# A nanobody against a helical face of a bacterial protein

The surface this nanobody covers is mostly helical and rich in alanine and glycine, with acidic side chains set into it and arginines along one edge. It belongs to a putative polyglutamine synthesis accessory protein from Actinomycetes. Every structure and outcome here is computed, with no experiment behind it.

Target sequence: MAYLPEVSAATAGALAERIAGTVRPADLVVVSVHWGSNWGHEVPDEHVEFAHALVDAGVHVVHGHSSHHPRPVERYRGRLILYGCGDLIDDYEGIGGQETYRPELRLLHLPTLDAATGELRRLRLVPVRMRRMRLQPATPAEAGWLADLLDALGRPSGTRFIRTPEGVLTLR

Starting nanobody: QVQLVESGGGLVRTGGSLRLSCAASGSSVTIFAVKWYRQAPGLQREWIATIPKVLGSSYASSVEGRFTGSRENEETVYLYLNNLEPEDTAVYYCEVFILKSGRSYWGQGTQVTVSS

The two are predicted to dock like this:
Amino acid sequence: MAYLPEVSAATAGALAERIAGTVRPADLVVVSVHWGSNWGHEVPDEHVEFAHALVDAGVHVVHGHSSHHPRPVERYRGRLILYGCGDLIDDYEGIGGQETYRPELRLLHLPTLDAATGELRRLRLVPVRMRRMRLQPATPAEAGWLADLLDALGRPSGTRFIRTPEGVLTLR
Amino acid sequence: QVQLVESGGGLVRTGGSLRLSCAASGSSVTIFAVKWYRQAPGLQREWIATIPKVLGSSYASSVEGRFTGSRENEETVYLYLNNLEPEDTAVYYCEVFILKSGRSYWGQGTQVTVSS
Repeated sequence: MAYLPEVSAATAGALAERIAGTVRPADLVVVSVHWGSNWGHEVPDEHVEFAHALVDAGVHVVHGHSSHHPRPVERYRGRLILYGCGDLIDDYEGIGGQETYRPELRLLHLPTLDAATGELRRLRLVPVRMRRMRLQPATPAEAGWLADLLDALGRPSGTRFIRTPEGVLTLR
Repeated sequence: QVQLVESGGGLVRTGGSLRLSCAASGSSVTIFAVKWYRQAPGLQREWIATIPKVLGSSYASSVEGRFTGSRENEETVYLYLNNLEPEDTAVYYCEVFILKSGRSYWGQGTQVTVSS
């Protein structure tokens, strides 16, 4: 685990150099970053710049976490950036004052990558509802709400999702 | 002071090949990553390739399989353009990121013209 005093193109480049010293040419590189607040859909410009710099240095997936709800999904130059995935299973339900984020609605993230290039071939998101430490399938209305949220958050980067009849969200 | 020069453009027939060069000069210049772009007349600038120093390269779908980047040395990166088509006609630019400065630099562009 590494702690970065700041996020920037320079720190992304330095991290990529360190990673390159430990990986093999055939490896796919996922960088998992704990960043940002627990609440809020906004992604600071410096986080976007850092994620883009990591991908531009050859990282295949950037996995951001800290938020208790989804943040934007971006396909950047064929590679996956998740700015915040929310929770999956925990006892963190019913938090007062944060109801507009609907933190009980969660997403199981299922990316498919090309093994040779690391290119994102498909992303499936499975909407679920957390209740009493158990995941249940989301209703069609709940899945629709999540799809609309993700489309709104992804509009600046052109990210769109299609709902399957089974209620799964697939990246367009 | 860092200066960046693209070269290698020219006129070529459909199906032909070119090698573009992206060369940086100045004191303590080591290219960390090169991003290649192109701009056809009347269109927006399009990203086409990223050639990093330390990890794998990536390509836009429009050029994947036809264009290949390689690092010649600390100061020069090439982009090989193969099986060129008329829609590849554009001014080609490189953007070079120098890690020690933490900055990116652009060249003036090199024209590629593909005749049918």

Residues are numbered sequentially along each chain, not by an antibody scheme. Substitutions are always in the binder, and each trial builds on the best design so far.

## CDR2 and the charged residues around it

Trial 1 puts leucine in place of Pro52, a CDR2 residue resting on the target's Ala57. The result is a far poorer predicted binder, with no reliable docked arrangement. Proline's compact ring may both fit the space and hold the loop in shape.

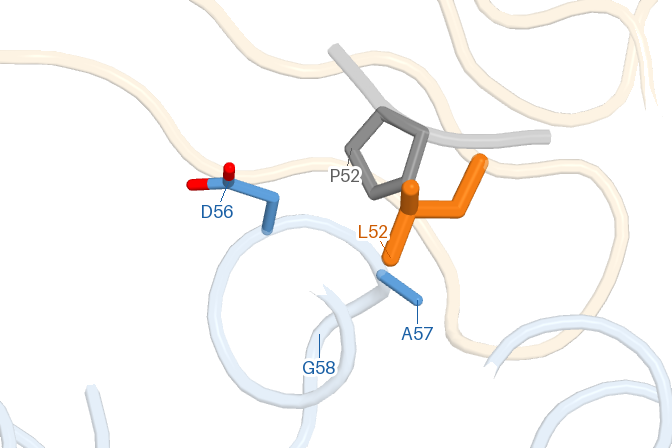
Leucine replaces Pro52 near target Asp56, Ala57 and Gly58, with the old side chain gray, the new one orange and the target blue. Each close-up shows one of several predicted models, with close polar atoms joined by dashes; only those that persist from model to model count as bonds in the text.

Trial 2 puts arginine in place of Lys53, which forms a salt bridge with target Glu17. In CDR3, glutamate replaces Lys100 and threonine replaces Ser101, neither a steady contact. The modelled interface deteriorates sharply, and placement becomes uncertain. Arginine keeps the charge, so the contacts offer no clear explanation.

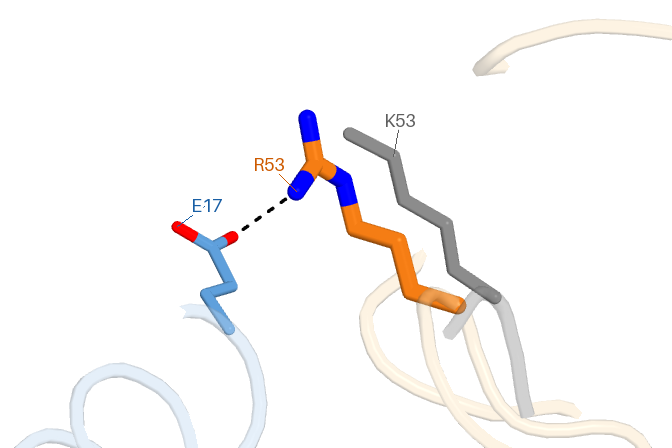
Arginine replaces Lys53 near target Glu17.

Trial 3 puts asparagine in place of Ser58, which grazes target Arg77 and Arg79, along with lysine for Arg103 and asparagine for Ser104, both without lasting contacts. Together they are predicted to boost binding greatly, and all three are carried forward. Asn58 hydrogen-bonds to the backbone of target Arg77 and lies against Arg79, while the CDR3 pair still makes no steady contact. The amide's longer reach is a plausible cause, though it is not tested alone.

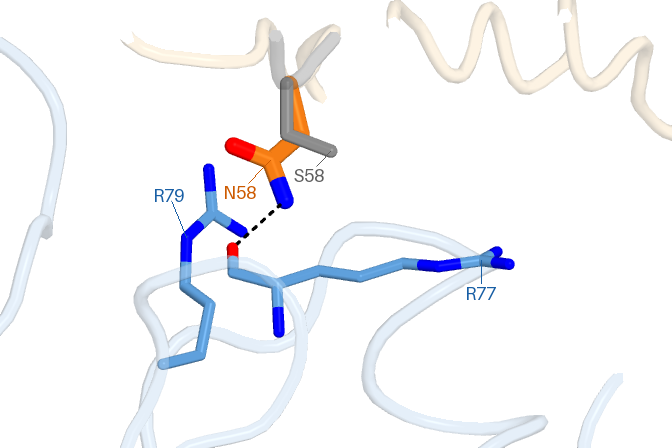
Asparagine replaces Ser58 beside target Arg77 and Arg79.

Trial 4 puts glutamate in place of Lys35, a CDR1 residue salt-bridged to target Asp56 and close to Arg77. Asparagine replaces Thr50, also against that aspartate, and glutamine replaces Gly56, which brushes target Gly58. The set is predicted to be strongly deleterious, leaving no dependable pose. Turning the salt bridge into a repulsion is one suspect among the three.

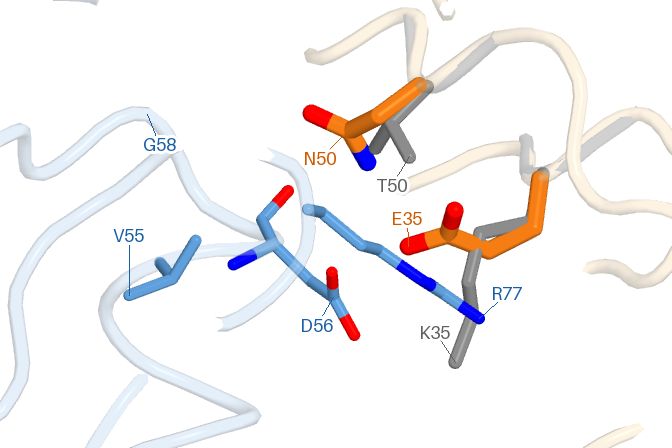
Glutamate for Lys35 and asparagine for Thr50, laid onto the earlier pose, near target Asp56 and Arg77.

## The loops over the alanine-rich helices

Trial 5 puts tyrosine in place of Lys53, now only skimming target Glu17, and leucine in place of Val54, which sits on target Ala16, Glu17 and Ala20. Glutamine replaces CDR3's Leu99, which covers target Ala10 and Gly13. This is expected to hurt badly, and the complex is no longer well defined. Added bulk or lost nonpolar contact could be responsible.

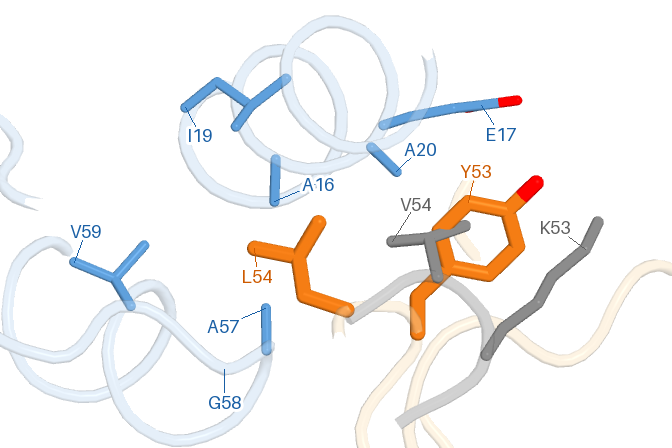
Leucine for Val54 and tyrosine for Lys53, near target Ala16, Glu17 and Ala20.

Trial 6 puts tyrosine in place of CDR1's Phe32, which lies on target Gly13 and Glu17. It also returns Asn58, at the target's arginines, to serine, and puts phenylalanine in place of Leu99 over target Ala10 and Gly13. Predicted binding diminishes steeply, with no trustworthy pose. Losing the amide and crowding the helix may both contribute.

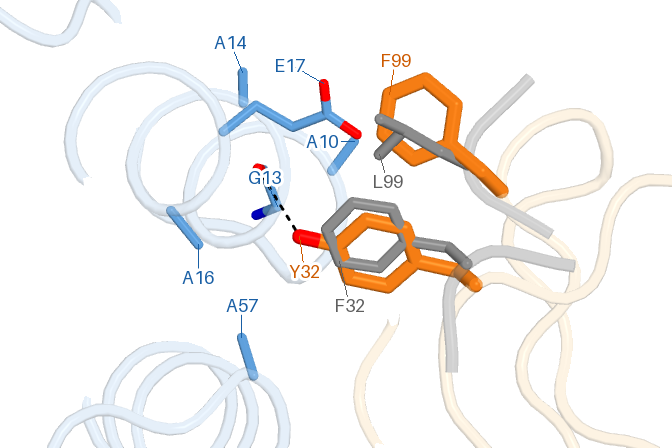
Tyrosine for Phe32 and phenylalanine for Leu99, near target Ala10, Gly13 and Glu17.

Trial 7 puts glutamine in place of Leu55, a CDR2 residue nestled against target Ala20, Ala57 and Gly58. The modelled interface deteriorates severely and loses its defined orientation. A polar amide is probably a poor partner for alanine methyl groups.

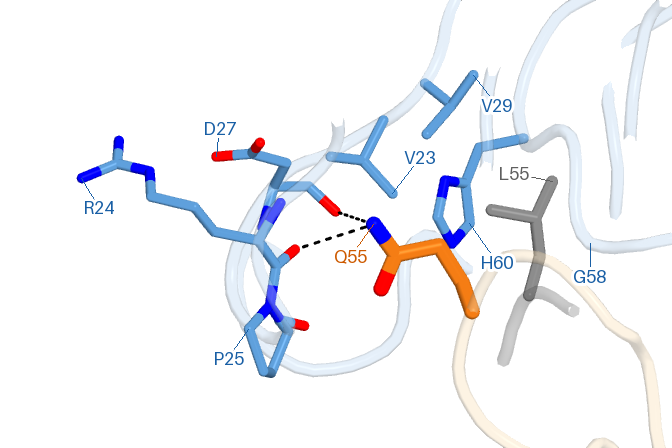
Glutamine replaces Leu55, with target Val23, Val29, Gly58 and His60 drawn.

Trial 8 puts arginine in place of both Thr50, at target Asp56, and Leu99, at target Ala10 and Gly13. Isoleucine replaces Leu55 in its alanine-lined site. The variant is a much poorer predicted binder and cannot be placed with confidence. Long charged side chains may not fit these close contacts.

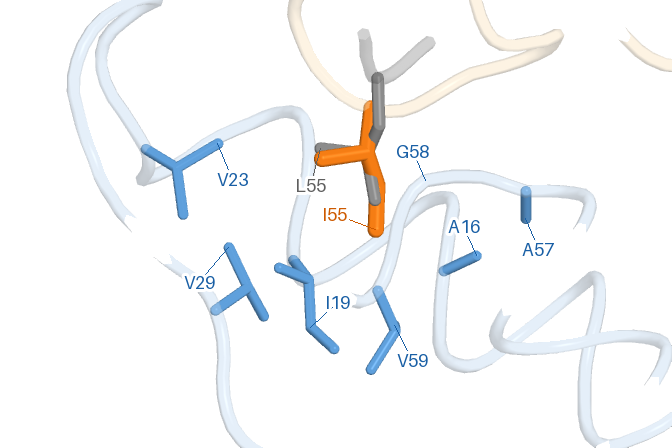
Isoleucine replaces Leu55 near target Ala16, Ile19, Ala57 and Gly58.

Trial 9 puts glycine in place of Val54, over target Ala16, Glu17 and Ala20. The substitution is predicted to be deleterious. Glycine keeps only a glancing contact with that last alanine, and binder Leu55 leaves target Ala57. Valine apparently covers the helix and may also position its neighbour.

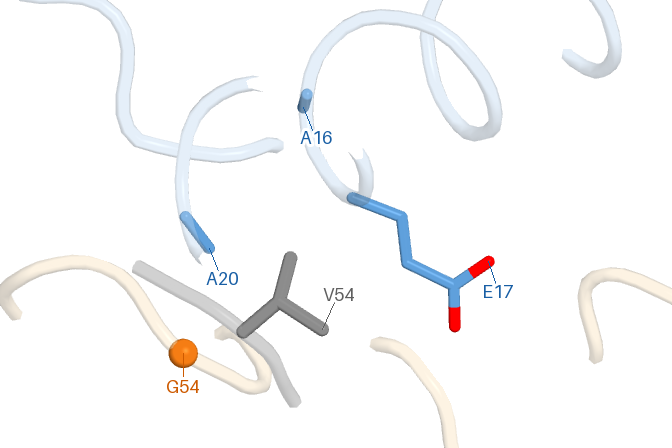
Glycine replaces Val54 opposite target Ala16, Glu17 and Ala20.

Trial 10 puts threonine in place of Val54, at the same target patch. This is expected to hurt. Threonine rests on target Ala20 but loses Ala16 and Glu17. It has nearly valine's shape, with a hydroxyl for one methyl, so the site seems to favor nonpolar surface as well as size.

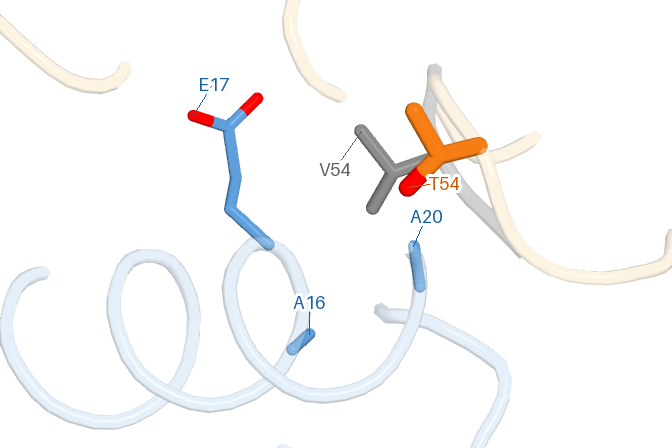
Threonine replaces Val54 opposite target Ala16, Glu17 and Ala20.

Trial 11 puts tyrosine in place of Phe32, on target Gly13 and Glu17, with glutamate for Lys100 and arginine for Lys103, neither in steady contact. The combination is predicted to diminish binding greatly, and no convincing pose emerges. The contacts do not reveal how the loss is shared.

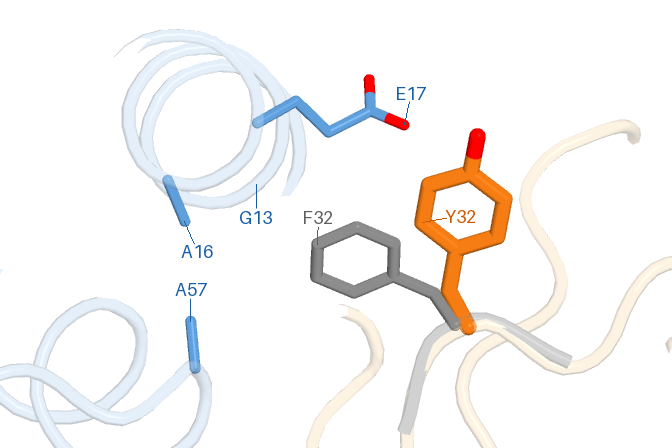
Tyrosine for Phe32, laid onto the earlier pose, near target Gly13 and Glu17.

Trial 12 puts tyrosine in place of Leu55, against target Ala20, Ala57 and Gly58. A far poorer predicted binder results, its position unresolved. The rigid ring and hydroxyl likely suit neither the shape nor the chemistry of this site.

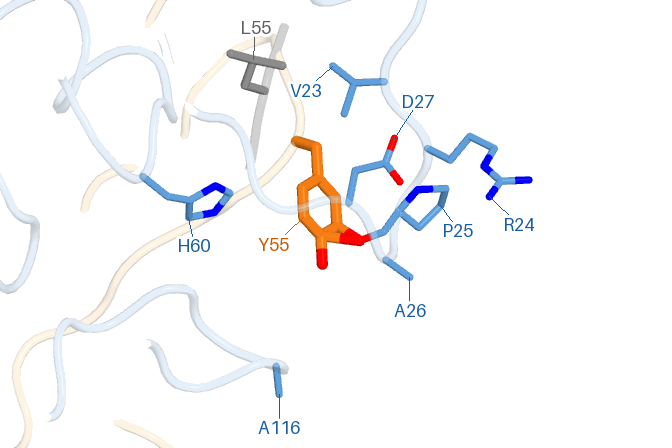
Tyrosine replaces Leu55, with target Val23, Pro25, Asp27 and His60 drawn.

Trial 13 puts tyrosine alone in place of Phe32, over target Gly13 and Glu17. The modelled interface deteriorates. Tyrosine stays on target Gly13 and hydrogen-bonds to its backbone, but leaves Glu17. Binder Leu55 gains target Ala16, while binder Leu99 loses target Gly13. The new bond seems not to repay the disturbed packing. The milder loss suggests that the accompanying substitutions also matter in trials 6 and 11.

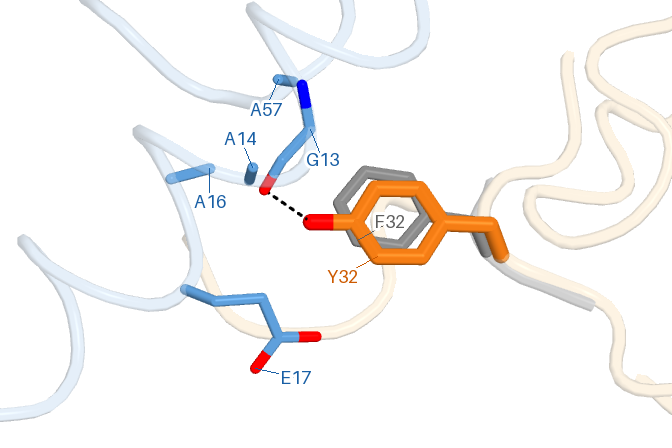
Tyrosine replaces Phe32 near target Gly13, Ala16 and Glu17.

Trial 14 puts isoleucine in place of Leu55, at target Ala20, Ala57 and Gly58. Glutamate replaces Ser57, which brushes target Arg79, and leucine replaces Asn58 at the arginine edge. These are expected to hurt considerably, and the docking is uncertain. Leucine's side chain cannot hydrogen-bond as asparagine's does, which may be part of the cost.

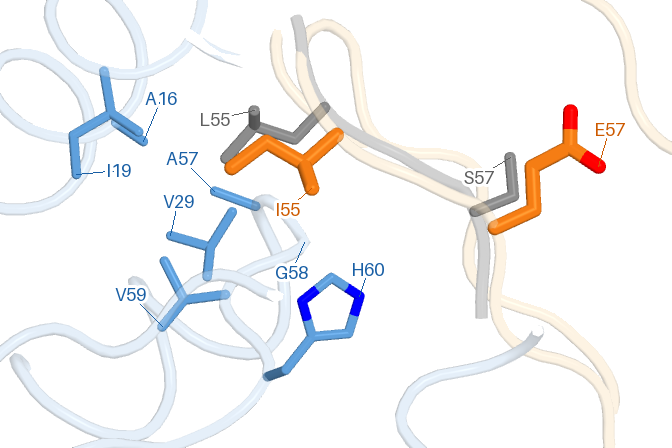
Isoleucine for Leu55 and glutamate for Ser57, with target Ile19, Ala57, Gly58 and His60 drawn.

Trial 15 puts only isoleucine in place of Leu55, against target Ala20, Ala57 and Gly58. It is predicted to diminish binding, though less than glutamine or tyrosine does. Isoleucine keeps target Gly58 but trades Ala20 and Ala57 for Ala16 and Ile19. Nonpolar character is apparently not enough, since moving the branch point changes the fit.

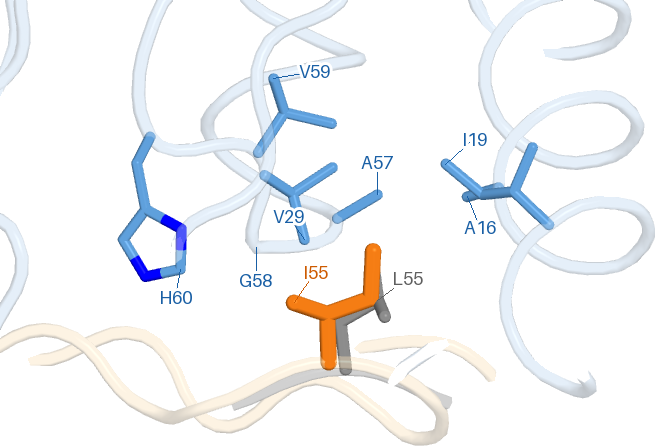
Isoleucine replaces Leu55 near target Ala16, Ile19, Ala57 and Gly58.

## Around the target's aspartate and the adjoining helix

Trial 16 puts lysine in place of Phe32, on target Gly13 and Glu17; threonine in place of Pro52, on target Ala57; and methionine in place of Leu99, on target Ala10 and Gly13. The modelled interface deteriorates drastically, with no settled pose. Each alters a nonpolar contact, so none can be singled out.

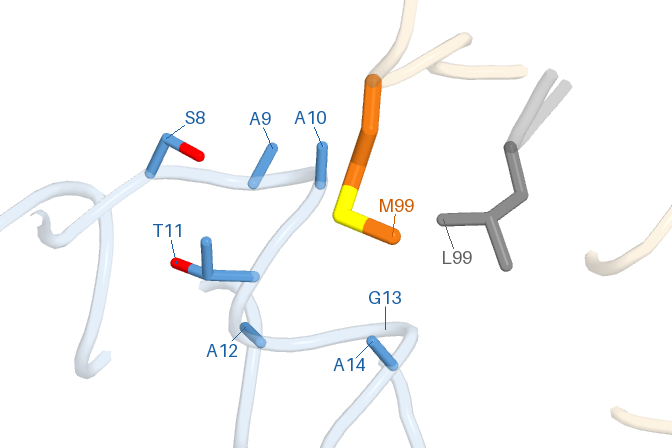
Methionine for Leu99, laid onto the earlier pose, near target Ala9, Ala10 and Gly13.

Trial 17 puts lysine in place of Thr50, against target Asp56. This is predicted to be highly deleterious, and no credible complex forms. Opposite charges look attractive, but binder Lys35 already pairs with that aspartate, and a longer side chain probably lacks room. The failed combinations containing asparagine or arginine here are consistent with that.

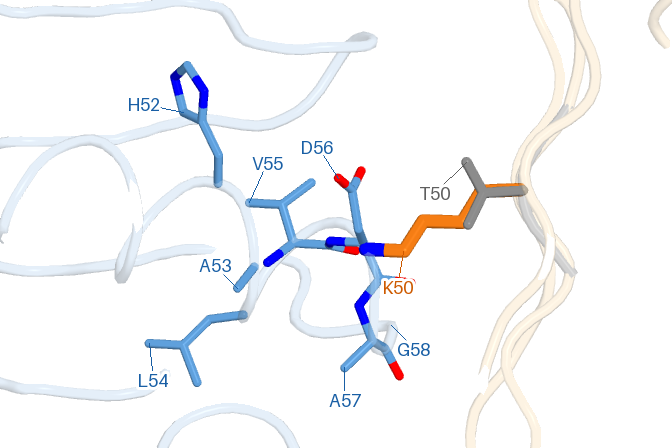
Lysine for Thr50, laid onto the earlier pose, near target Val55, Asp56 and Ala57.

Trial 18 puts tryptophan in place of Phe97, a CDR3 residue touching target Ala9. The variant is a better predicted binder, and the substitution is kept. Tryptophan retains target Ala9 and reaches Gly13, Ala53, Asp56 and Ala57. Binder Phe32 gains target Ala57, and binder Leu55 gains target Ala16. The broader ring likely fills space left by the small residues of the two helical stretches.

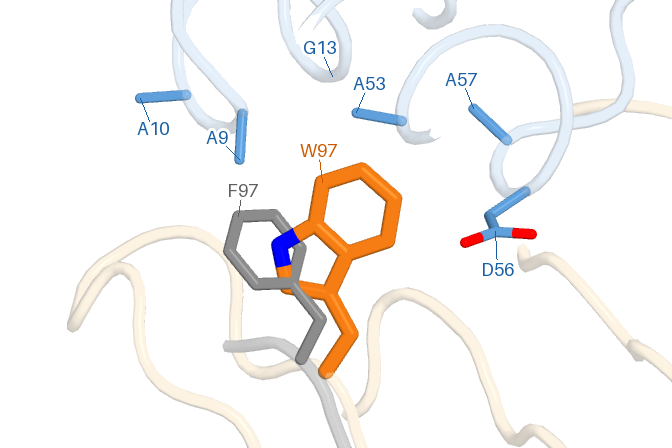
Tryptophan replaces Phe97 among target Ala9, Gly13, Ala53, Asp56 and Ala57.

## What the target surface asks of a binder

The best design overall carries Asn58, Trp97, Lys103 and Asn104. It is a far better predicted binder than the start, with a confidently modelled interface.

Final nanobody: QVQLVESGGGLVRTGGSLRLSCAASGSSVTIFAVKWYRQAPGLQREWIATIPKVLGSNYASSVEGRFTGSRENEETVYLYLNNLEPEDTAVYYCEVWILKSGKNYWGQGTQVTVSS

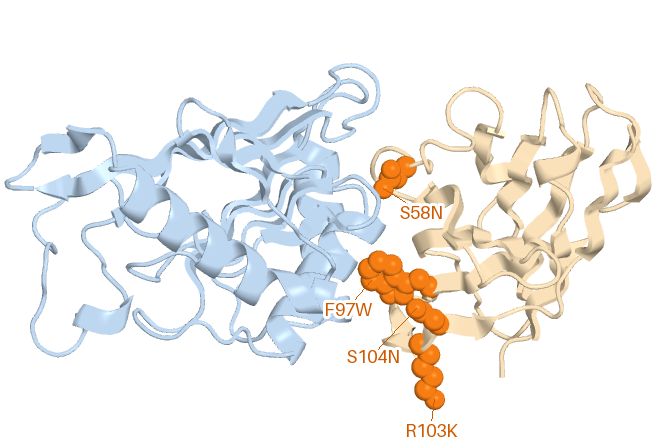
The whole final complex, with the target pale blue, the binder pale orange and the side chains that differ from the start as orange spheres.

The predictions favor closely fitted nonpolar side chains over the target's alanines and glycines: binder Phe32, Pro52, Val54, Leu55 and the broad Trp97. Binder Leu99 joins them, though it is never varied alone.

The favored design meets the charged edge with polar groups. Binder Lys35 pairs with target Asp56, beside the small binder Thr50. Binder Asn58 hydrogen-bonds to target Arg79 and the backbone of Arg77, an arginine also held by the untested framework residues Tyr37 and Trp47.

The predictions argue against a long charged side chain at binder position 50, leucine at 52, an added hydroxyl at 32, a smaller or polar residue at 54, and a polar, aromatic or differently branched one at 55.